Shaping a minibinder against L-rhamnose mutarotase

The surface this binder covers on its target, an L-rhamnose mutarotase from Bacillales, combines a helix rich in charged side chains, strands of mixed polar and nonpolar character, and loops bearing acidic and aromatic groups. The binder is a helical protein of 84 residues. Every complex here is a computed model, and every outcome a prediction rather than a measurement.

Target sequence: MNATRQTMIRTAKLQPDKVDLYQKLHDGIPDINLKHMREAGIVSLRIFREGLTLFMIVETDSALEVSDRVVARELEERWHRLTGDCFAEFWTDANEIFNFSGT

Starting binder: SQLERDKERLYELYDKALEYLRRGDEEEAERYVRKFVRVLRRAIRRARREGLPPSALADLHSFYDFGGPVRLEWRIREVMREEQ

In silico complex, binder last:
């Protein structure tokens, strides 16, 4: 088990008239936001949608975080404002209530 | 405005938590993380009660996801879950 790895699962809900905009925003996500994610040690971030419900699965490895990374805070805030304006319910963490490992 | 004052306070608390974490003073960093979470939750509740527009709520929610060291970001999220 790698003690530096963490998985986070979050859910959110979109406003009905924002589904297409939310998708368009992610189709064109700026390179700077991707750089921020990579330097933060995010190994993968996947977002799934069923109806208006979003499911986010993030895998982070703290050993991959760039220790002297610079974050363009204003651009991160802009990204969160643009995507967050699409939500009827903002991201909340899901609790793990069952885990089976077949290894 | 109250929103602006809340945001200024949140930046201050975040930066203090980050400063203490960088100094290795994890006890003080924890105190500021918990204060940050309390202020953030109060600000969101106030913004909703006052009927502020979605953009104001998005601004406040952006404080959940950023931009500092992973140790700090994950600790903030953990505290948010404890106090829900």
């Amino acid at each position: 088990m790698n003690a530096t790895r963490q998985t986070m699962i979050r859910t959110a809900k979109l406003q009905p008239d924002k589904v297409d905009l939310y998708q368009k925003l992610h189709d064109g996500i700026p390179d700077i936001n991707l750089k921020h994610m990579r330097e933060a040690g995010i190994v993968s971030l996947r977002i799934f949608r069923e109806g208006l419900t979003l499911f986010m699965i993030v895998e982070t490895d703290s050993a991959l975080e760039v220790s002297d990374r610079v974050v363009a805070r204003e651009l991160e805030e802009r990204w969160h404002r643009l995507t967050g304006d699409c939500f009827a319910e903002f991201w909340t963490d899901a609790n793990e209530i069952f885990n089976f490992s077949g290894t | 405005s109250q929103l602006e004052r809340d945001k200024e306070r949140l930046y201050e608390l975040y930066d203090k938590a980050l400063e203490y974490l960088r100094r290795g003073d994890e006890e003080e960093a924890e105190r500021y993380v918990r204060k940050f979470v309390r202020v953030l939750r109060r600000a969101i509740r106030r913004a909703r009660r006052e009927g502020l527009p979605p953009s104001a709520l998005a601004d406040l929610h952006s404080f959940y996801d950023f931009g500092g060291p992973v140790r700090l970001e994950w600790r903030i999220r953990e505290v948010m879950r404890e106090e829900q």

Each round makes substitutions in the best binder so far, called the reference, and compares the variant with it. The starting binder is our first reference.

1. How would F66P with R81K change the interaction with the target? Result: It is predicted to weaken. In the binder's loop, F66 only grazes target E77, whereas proline settles against target M8, I42, V58 and T60. On helix 4, however, lysine gives up the arginine's hydrogen bond to target N95, and binder V70 loses its backbone hydrogen bond to target E65. The losses may outweigh the new packing, but we cannot blame either substitution alone.

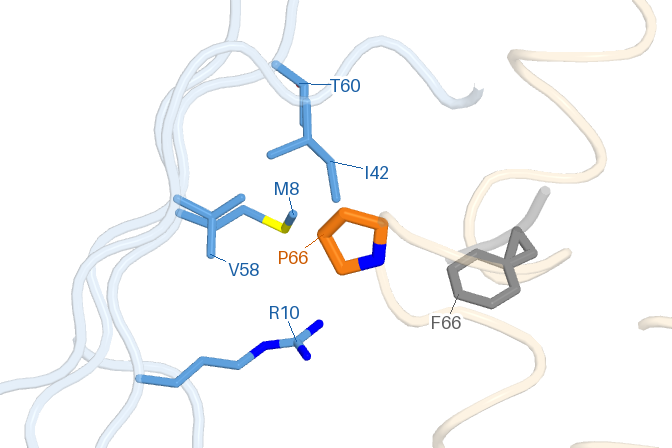
F66P near target M8, I42, V58 and T60, with the old binder laid onto the new pose, the old side chain gray, the new one orange and target residues blue. These views use one predicted model apiece and draw its polar contacts as dashes; the text counts only contacts that most of the models share.

2. Is the G68P variant a stronger or weaker binder than the reference in the model? Result: Weaker, by prediction. The binder's loop glycine makes a backbone hydrogen bond to target R69; with proline, the binder cannot be placed reliably. Proline restricts the backbone and lacks an amide hydrogen, either of which could disturb this loop.

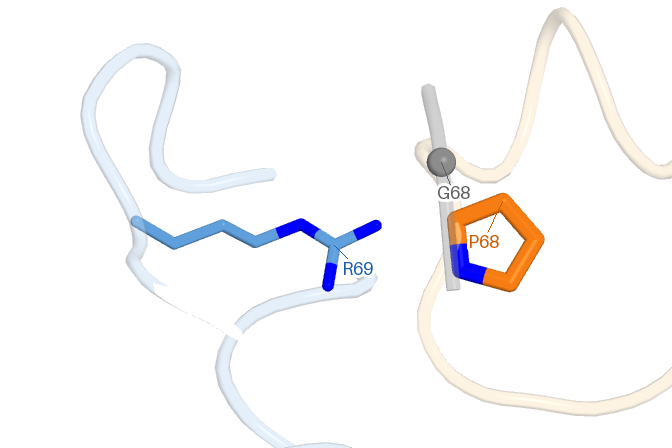
G68P beside target R69.

3. Can you tell how predicted binding shifts, if at all, with G68F and V70I? Result: It shifts downward in the model. Binder F68 keeps the loop's backbone bond to target R69. On helix 4, isoleucine keeps the backbone bond to target E65 and rests against target T60 and S62, where valine meets S62 and E65. Binder R81 loses its hydrogen bond to target N95, but these small changes offer no clear explanation.

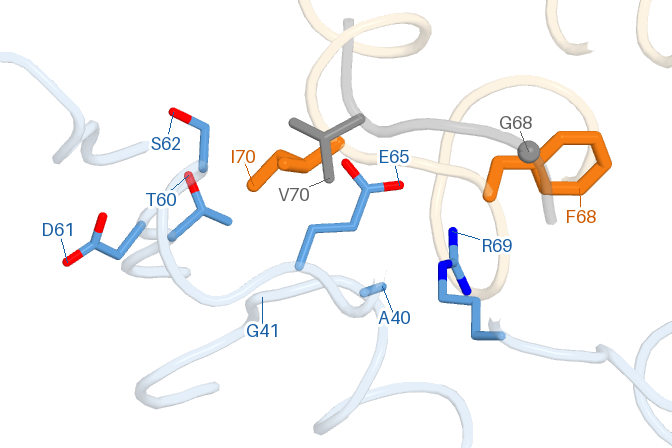
V70I and G68F among target T60, S62, E65 and R69.

4. Should we expect the H61V, Y64I variant to bind less or more avidly than the reference? Result: Less avidly, as computed. Valine on helix 3 leans on target F90 as histidine does, while isoleucine in the loop loses tyrosine's faint contact with target R10. Hydrogen bonds appear elsewhere, but packing against target G84 is lost. This mixed picture leaves the cause unclear.

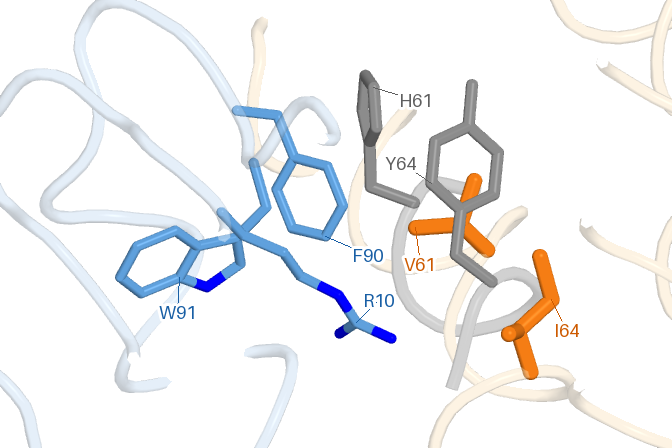
H61V and Y64I with target R10, F90 and W91.

5. How would Y11F with A58Y change the interaction? Result: It is expected to weaken. On helix 3, tyrosine reaches beyond alanine's partners, target G84 and F90, to H80, F87 and W91, hydrogen bonding with the last. But removing the hydroxyl of binder Y11 on helix 1 ends its hydrogen bond to target E77, and binder D65 loses its salt bridge to target R10. Extra packing may not repay those polar losses.

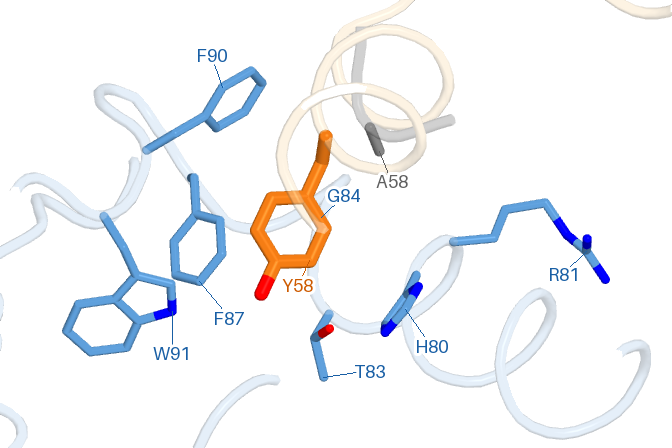
A58Y among target H80, G84, F87, F90 and W91.

6. Is the D59L, P69S variant predicted to be a stronger or weaker binder? Result: Much stronger in the model, and it becomes the reference. On helix 3, leucine trades aspartate's salt bridge with target R81 for packing against target E77 and R81, whose charged tips sit on nonpolar stems. In the loop, serine turns proline's glancing contact with target E65 into a hydrogen bond. Helix 1 also gains: binder K7 meets target E77, and binder R22 forms a salt bridge with target E65. Either substitution, or both, could be responsible.

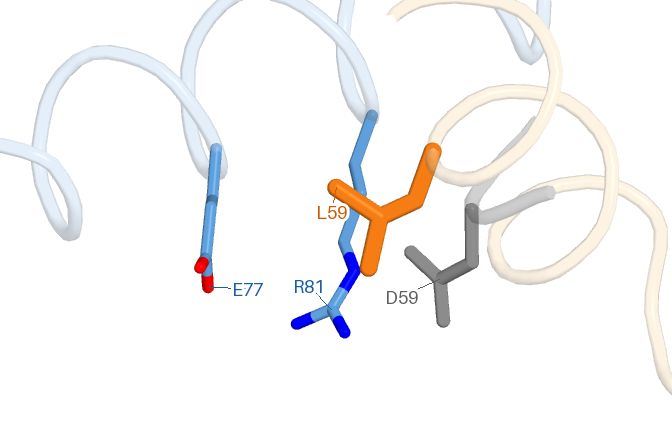
D59L beside target E77 and R81.

7. Which way, if any, does modelled binding shift with F66Y and R77K? Result: Sharply downward, by prediction. Lysine on helix 4 preserves arginine's contacts, including the salt bridge to target D93. In the loop, F66 now lies against target M8, I42 and T60, but tyrosine sits among target M37, I42, L45, M56 and H80. Binder V70 loses its backbone bond to target A40, suggesting that accommodating the tyrosine disturbs the neighboring chain.

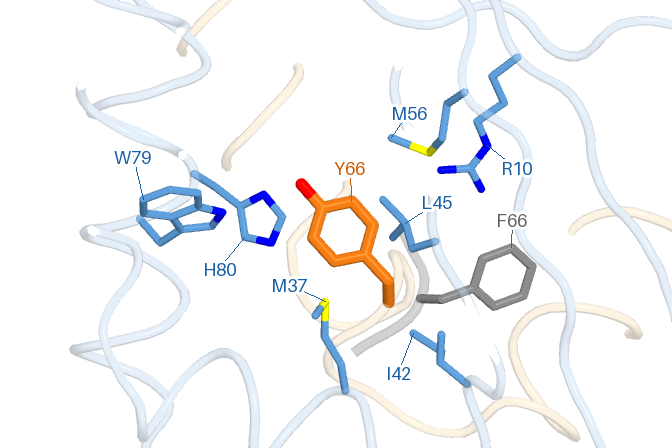
F66Y among target M37, I42, L45, M56 and H80.

8. Would you expect the R71P variant to bind less or more avidly? Result: Less avidly, in the prediction. Both residues touch target S62 from helix 4, but with proline the adjacent binder V70 loses its backbone bond to target A40 and its contact with target G41. Proline's rigid ring probably shifts its neighbor out of position.

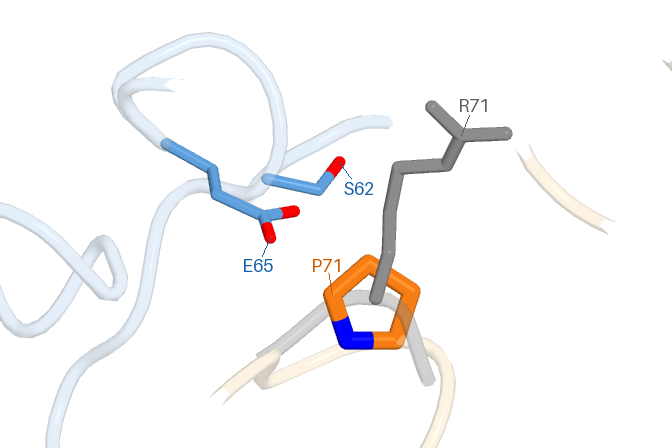
R71P beside target S62 and E65.

9. How would Y11D, S69N and V70Y together change the interaction? Result: They are predicted to weaken it greatly. Asparagine keeps the loop's hydrogen bond to target E65. Aspartate, however, replaces tyrosine's packing and hydrogen bond at target E77 with a like charge. Binder Y70 retains only target T60, losing valine's fit against target A40, G41 and S62 and the backbone bond to A40. Repulsion and excess bulk are both plausible causes.

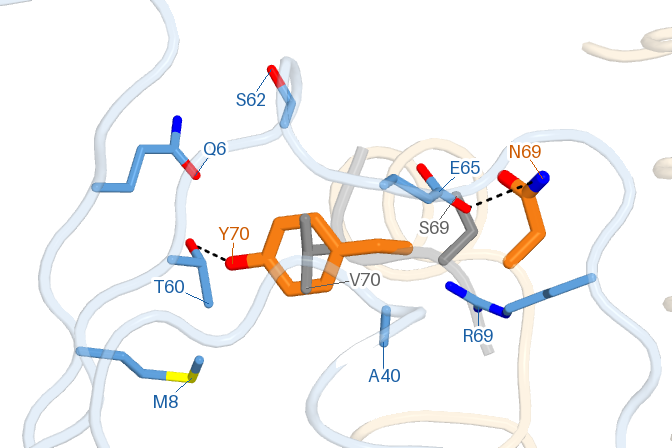
V70Y and S69N with target A40, T60, S62 and E65.

10. Is the Y11E, H61K, R71N variant a stronger or weaker binder as modelled? Result: Far weaker, by prediction. Lysine maintains contact with target F90, and asparagine adds hydrogen bonds to target S62 and E65. Glutamate even forms a salt bridge with target R73, but it sets a negative charge beside target E77, tyrosine's former hydrogen bond partner. As in round 9, an acid here is a likely liability, though it is not tested alone.

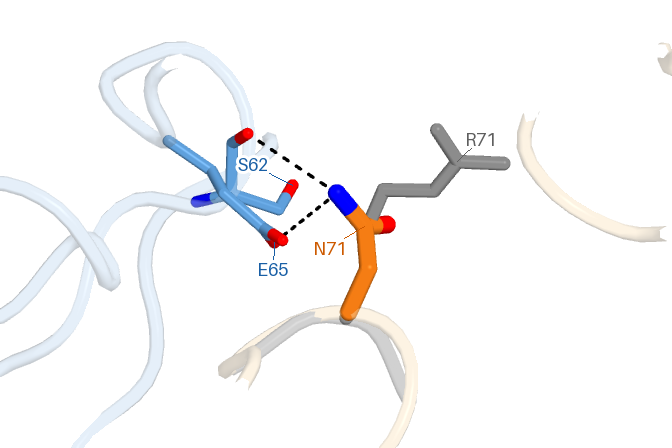
R71N beside target S62 and E65.

11. Can you say how predicted binding shifts with R48H, F66I and R77E? Result: Steeply downward in the model. Histidine on helix 2 loses a marginal contact with target F90. Isoleucine abandons the loop's packing against target M8, I42 and T60. Glutamate on helix 4 pairs with target R10, but leaves target M8 and faces a like charge in target D93, arginine's salt bridge partner. The charge reversal seems to exchange one repulsion for another while nonpolar contact is lost.

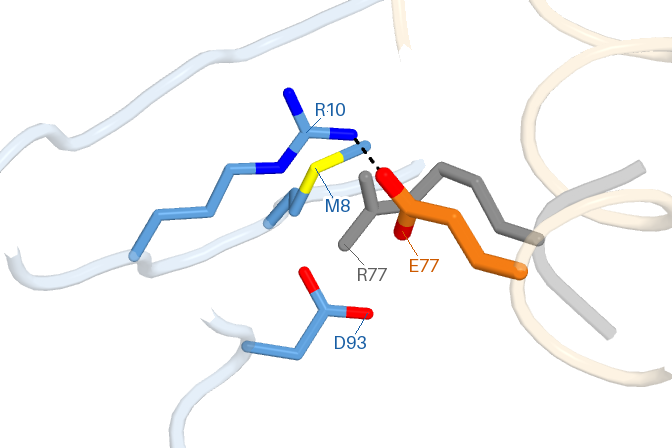
R77E with target M8, R10 and D93.

12. Should the A58G, D65E, E73F variant be expected to bind less or more avidly? Result: More avidly, as computed, and it becomes the reference. Glycine only skims target G84 and F90, where alanine packs, and glutamate in the loop gives up aspartate's salt bridge to target R10. On helix 4, phenylalanine replaces an unengaged glutamate and lies against target M8 and R10, whose long side chains suit an aromatic face. Binder P54 also gains contact with target D85. The ring is an appealing explanation, but its effect is not isolated.

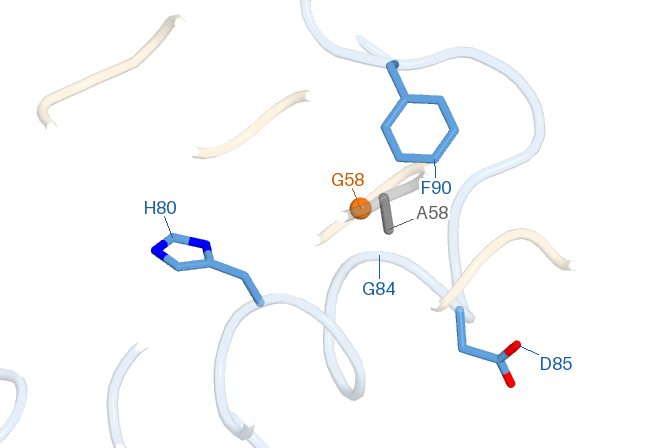
A58G near target H80, G84, D85 and F90.

13. How would L18Y, A56Y and G68M change the interaction? Result: They are expected to weaken it severely. On helix 1, Y18 hydrogen bonds to target E65, which leucine hardly reaches, while binder R22 loses its salt bridge to that same residue. On helix 3, Y56 loses alanine's slight contact with target R81, and in the loop M68 keeps the backbone bond to target R69. Competition for the glutamate, or loss of glycine's flexibility, may contribute.

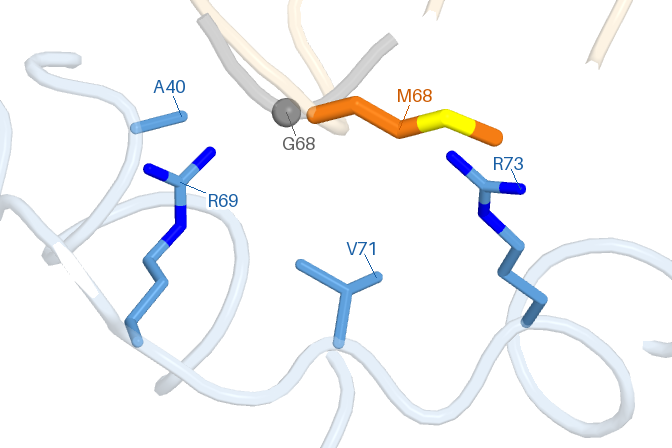
G68M near target A40, R69, V71 and R73.

14. Is the L3M, L59N variant predicted to be a stronger or weaker binder? Result: Much weaker in the model. Methionine on helix 1 loses only a fleeting contact with target R81. Asparagine meets target H80 instead of covering target E77 and R81, and binder K7, P54 and L57 lose their packing too. This suggests that leucine at binder position 59 helps seat the surrounding interface.

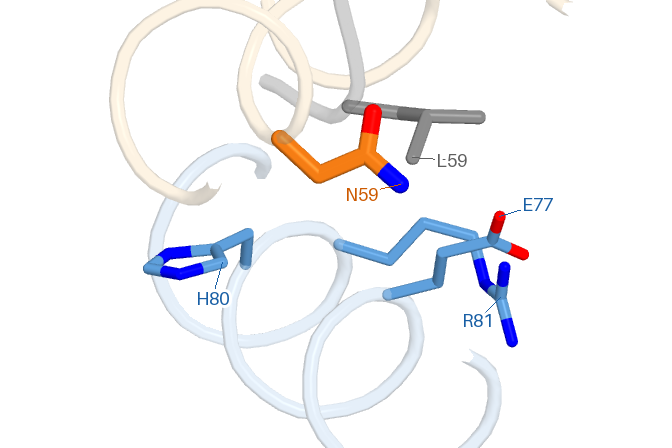
L59N with target E77, H80 and R81.

15. How does modelled binding shift, if at all, with F66P alone? Result: Upward, by prediction, and the variant becomes the reference. By this stage binder F66 has no stable partner, whereas proline nestles against target M8 and I42, and binder Y64 gains contact with target D93. The compact ring may both fit this nonpolar patch and organize the loop. Round 1 includes R81K and starts from a different binder, and either difference could explain its opposite outcome.

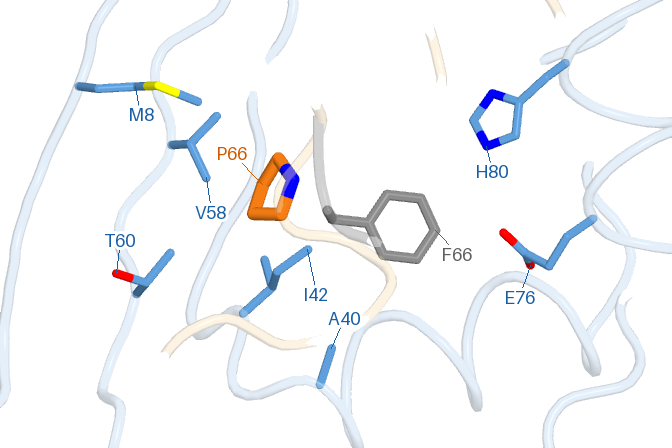
F66P near target M8, A40, I42, V58 and T60.

16. Do you expect the D15I, R81L variant to bind less or more avidly? Result: Far less avidly, as computed. Isoleucine on helix 1 removes the salt bridge to target R73. Binder E8 takes over that pairing, but binder K7 and Y11 lose contacts with target E77. Leucine on helix 4 forfeits only light contacts with target D93 and N95, so the disturbance of helix 1 seems the likelier cause.

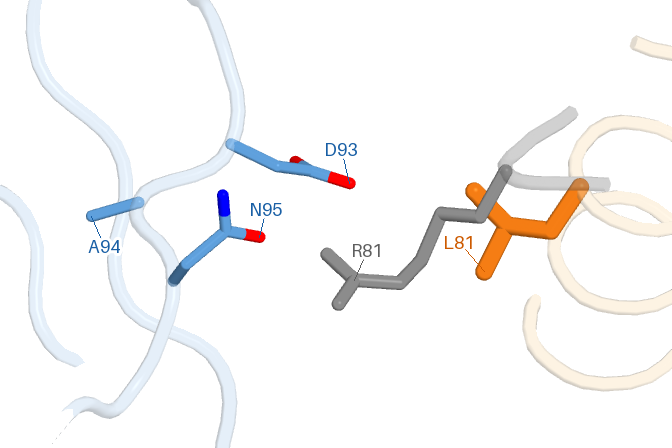
R81L near target D93, A94 and N95.

17. How would L59K with S62H change the interaction? Result: It is predicted to weaken greatly. Histidine on helix 3 touches target H80, as serine does. Lysine loses leucine's hold on target E77 and scarcely reaches target R81, while binder R22 loses its salt bridge to target E65. Together with rounds 6 and 14, this points to a preference for a nonpolar side chain at binder position 59.

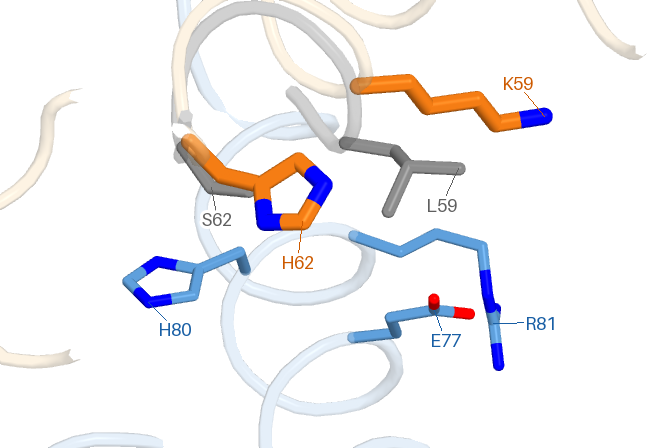
L59K and S62H with target E77, H80 and R81.

18. Is the G58L, R71Q variant a stronger or weaker binder in the model? Result: Far weaker, by prediction. Leucine presses against target R81, G84 and F90, where glycine makes little contact. Glutamine keeps arginine's contacts and adds a hydrogen bond to the backbone of target S62. Yet binder K7 and Y11 lose packing against target E77, and binder P54 leaves target D85. As in round 5, bulk at binder position 58 may gain local contact at the expense of the wider fit.

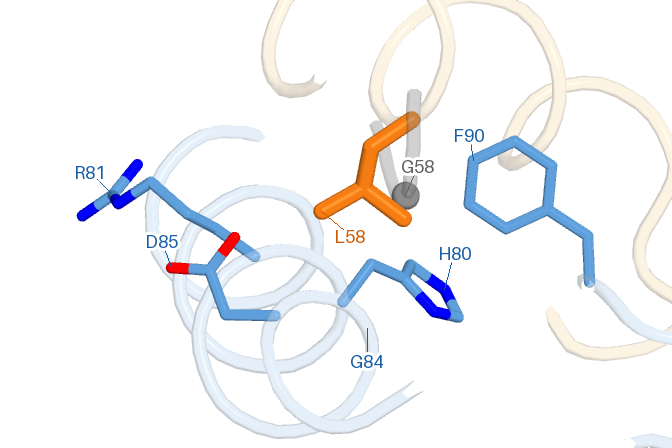
G58L among target H80, R81, G84, D85 and F90.

The best design is the reference from round 15, carrying A58G, D59L, D65E, F66P, P69S and E73F. It is predicted to bind far better than the starting binder, and its interface is modelled with confidence.

Final binder: SQLERDKERLYELYDKALEYLRRGDEEEAERYVRKFVRVLRRAIRRARREGLPPSALGLLHSFYEPGGSVRLFWRIREVMREEQ

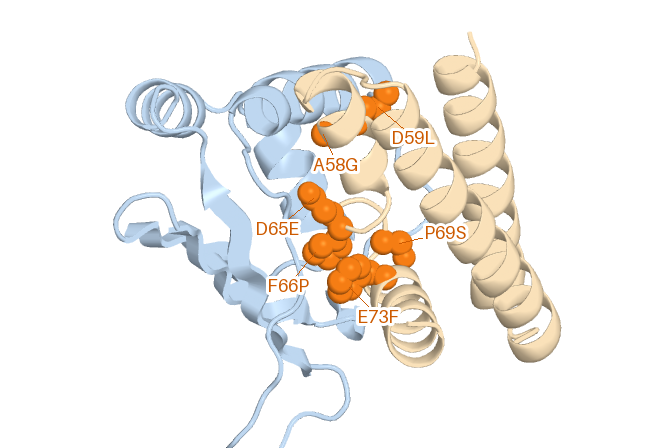
The whole final complex, with the target pale blue, the binder pale orange and side chains that differ from the start as orange spheres.

What, then, does this target want from a binder? Along its charged helix, the predictions favor a nonpolar leucine at binder position 59, lying across target E77 and R81. They pair it with polar partners on helix 1: binder K7 and Y11 for target E77, and the acidic binder D15 for target R73. Nearby, binder L57 and H61 cover target F90.

Around target E65, the favored design offers a salt bridge from binder R22 and a hydrogen bond from binder S69, while the compact binder V70 makes backbone bonds to target A40 and E65. Over the strands, binder P66 and the aromatic F73 and W74 gather around target M8, and the basic binder R77 pairs with target D93. Some of these residues, including binder W74, are never varied, so their importance is inferred from the model alone.

The predictions disfavor proline at binder positions 68 and 71, each tested singly. With less certainty, since the substitutions come in groups, they also disfavor acids at binder positions 11 and 77, polar residues at 59, loss of the acid at 15, and bulky side chains at 58, 68 and 70. Above all, they favor new contacts that leave the main existing ones in place.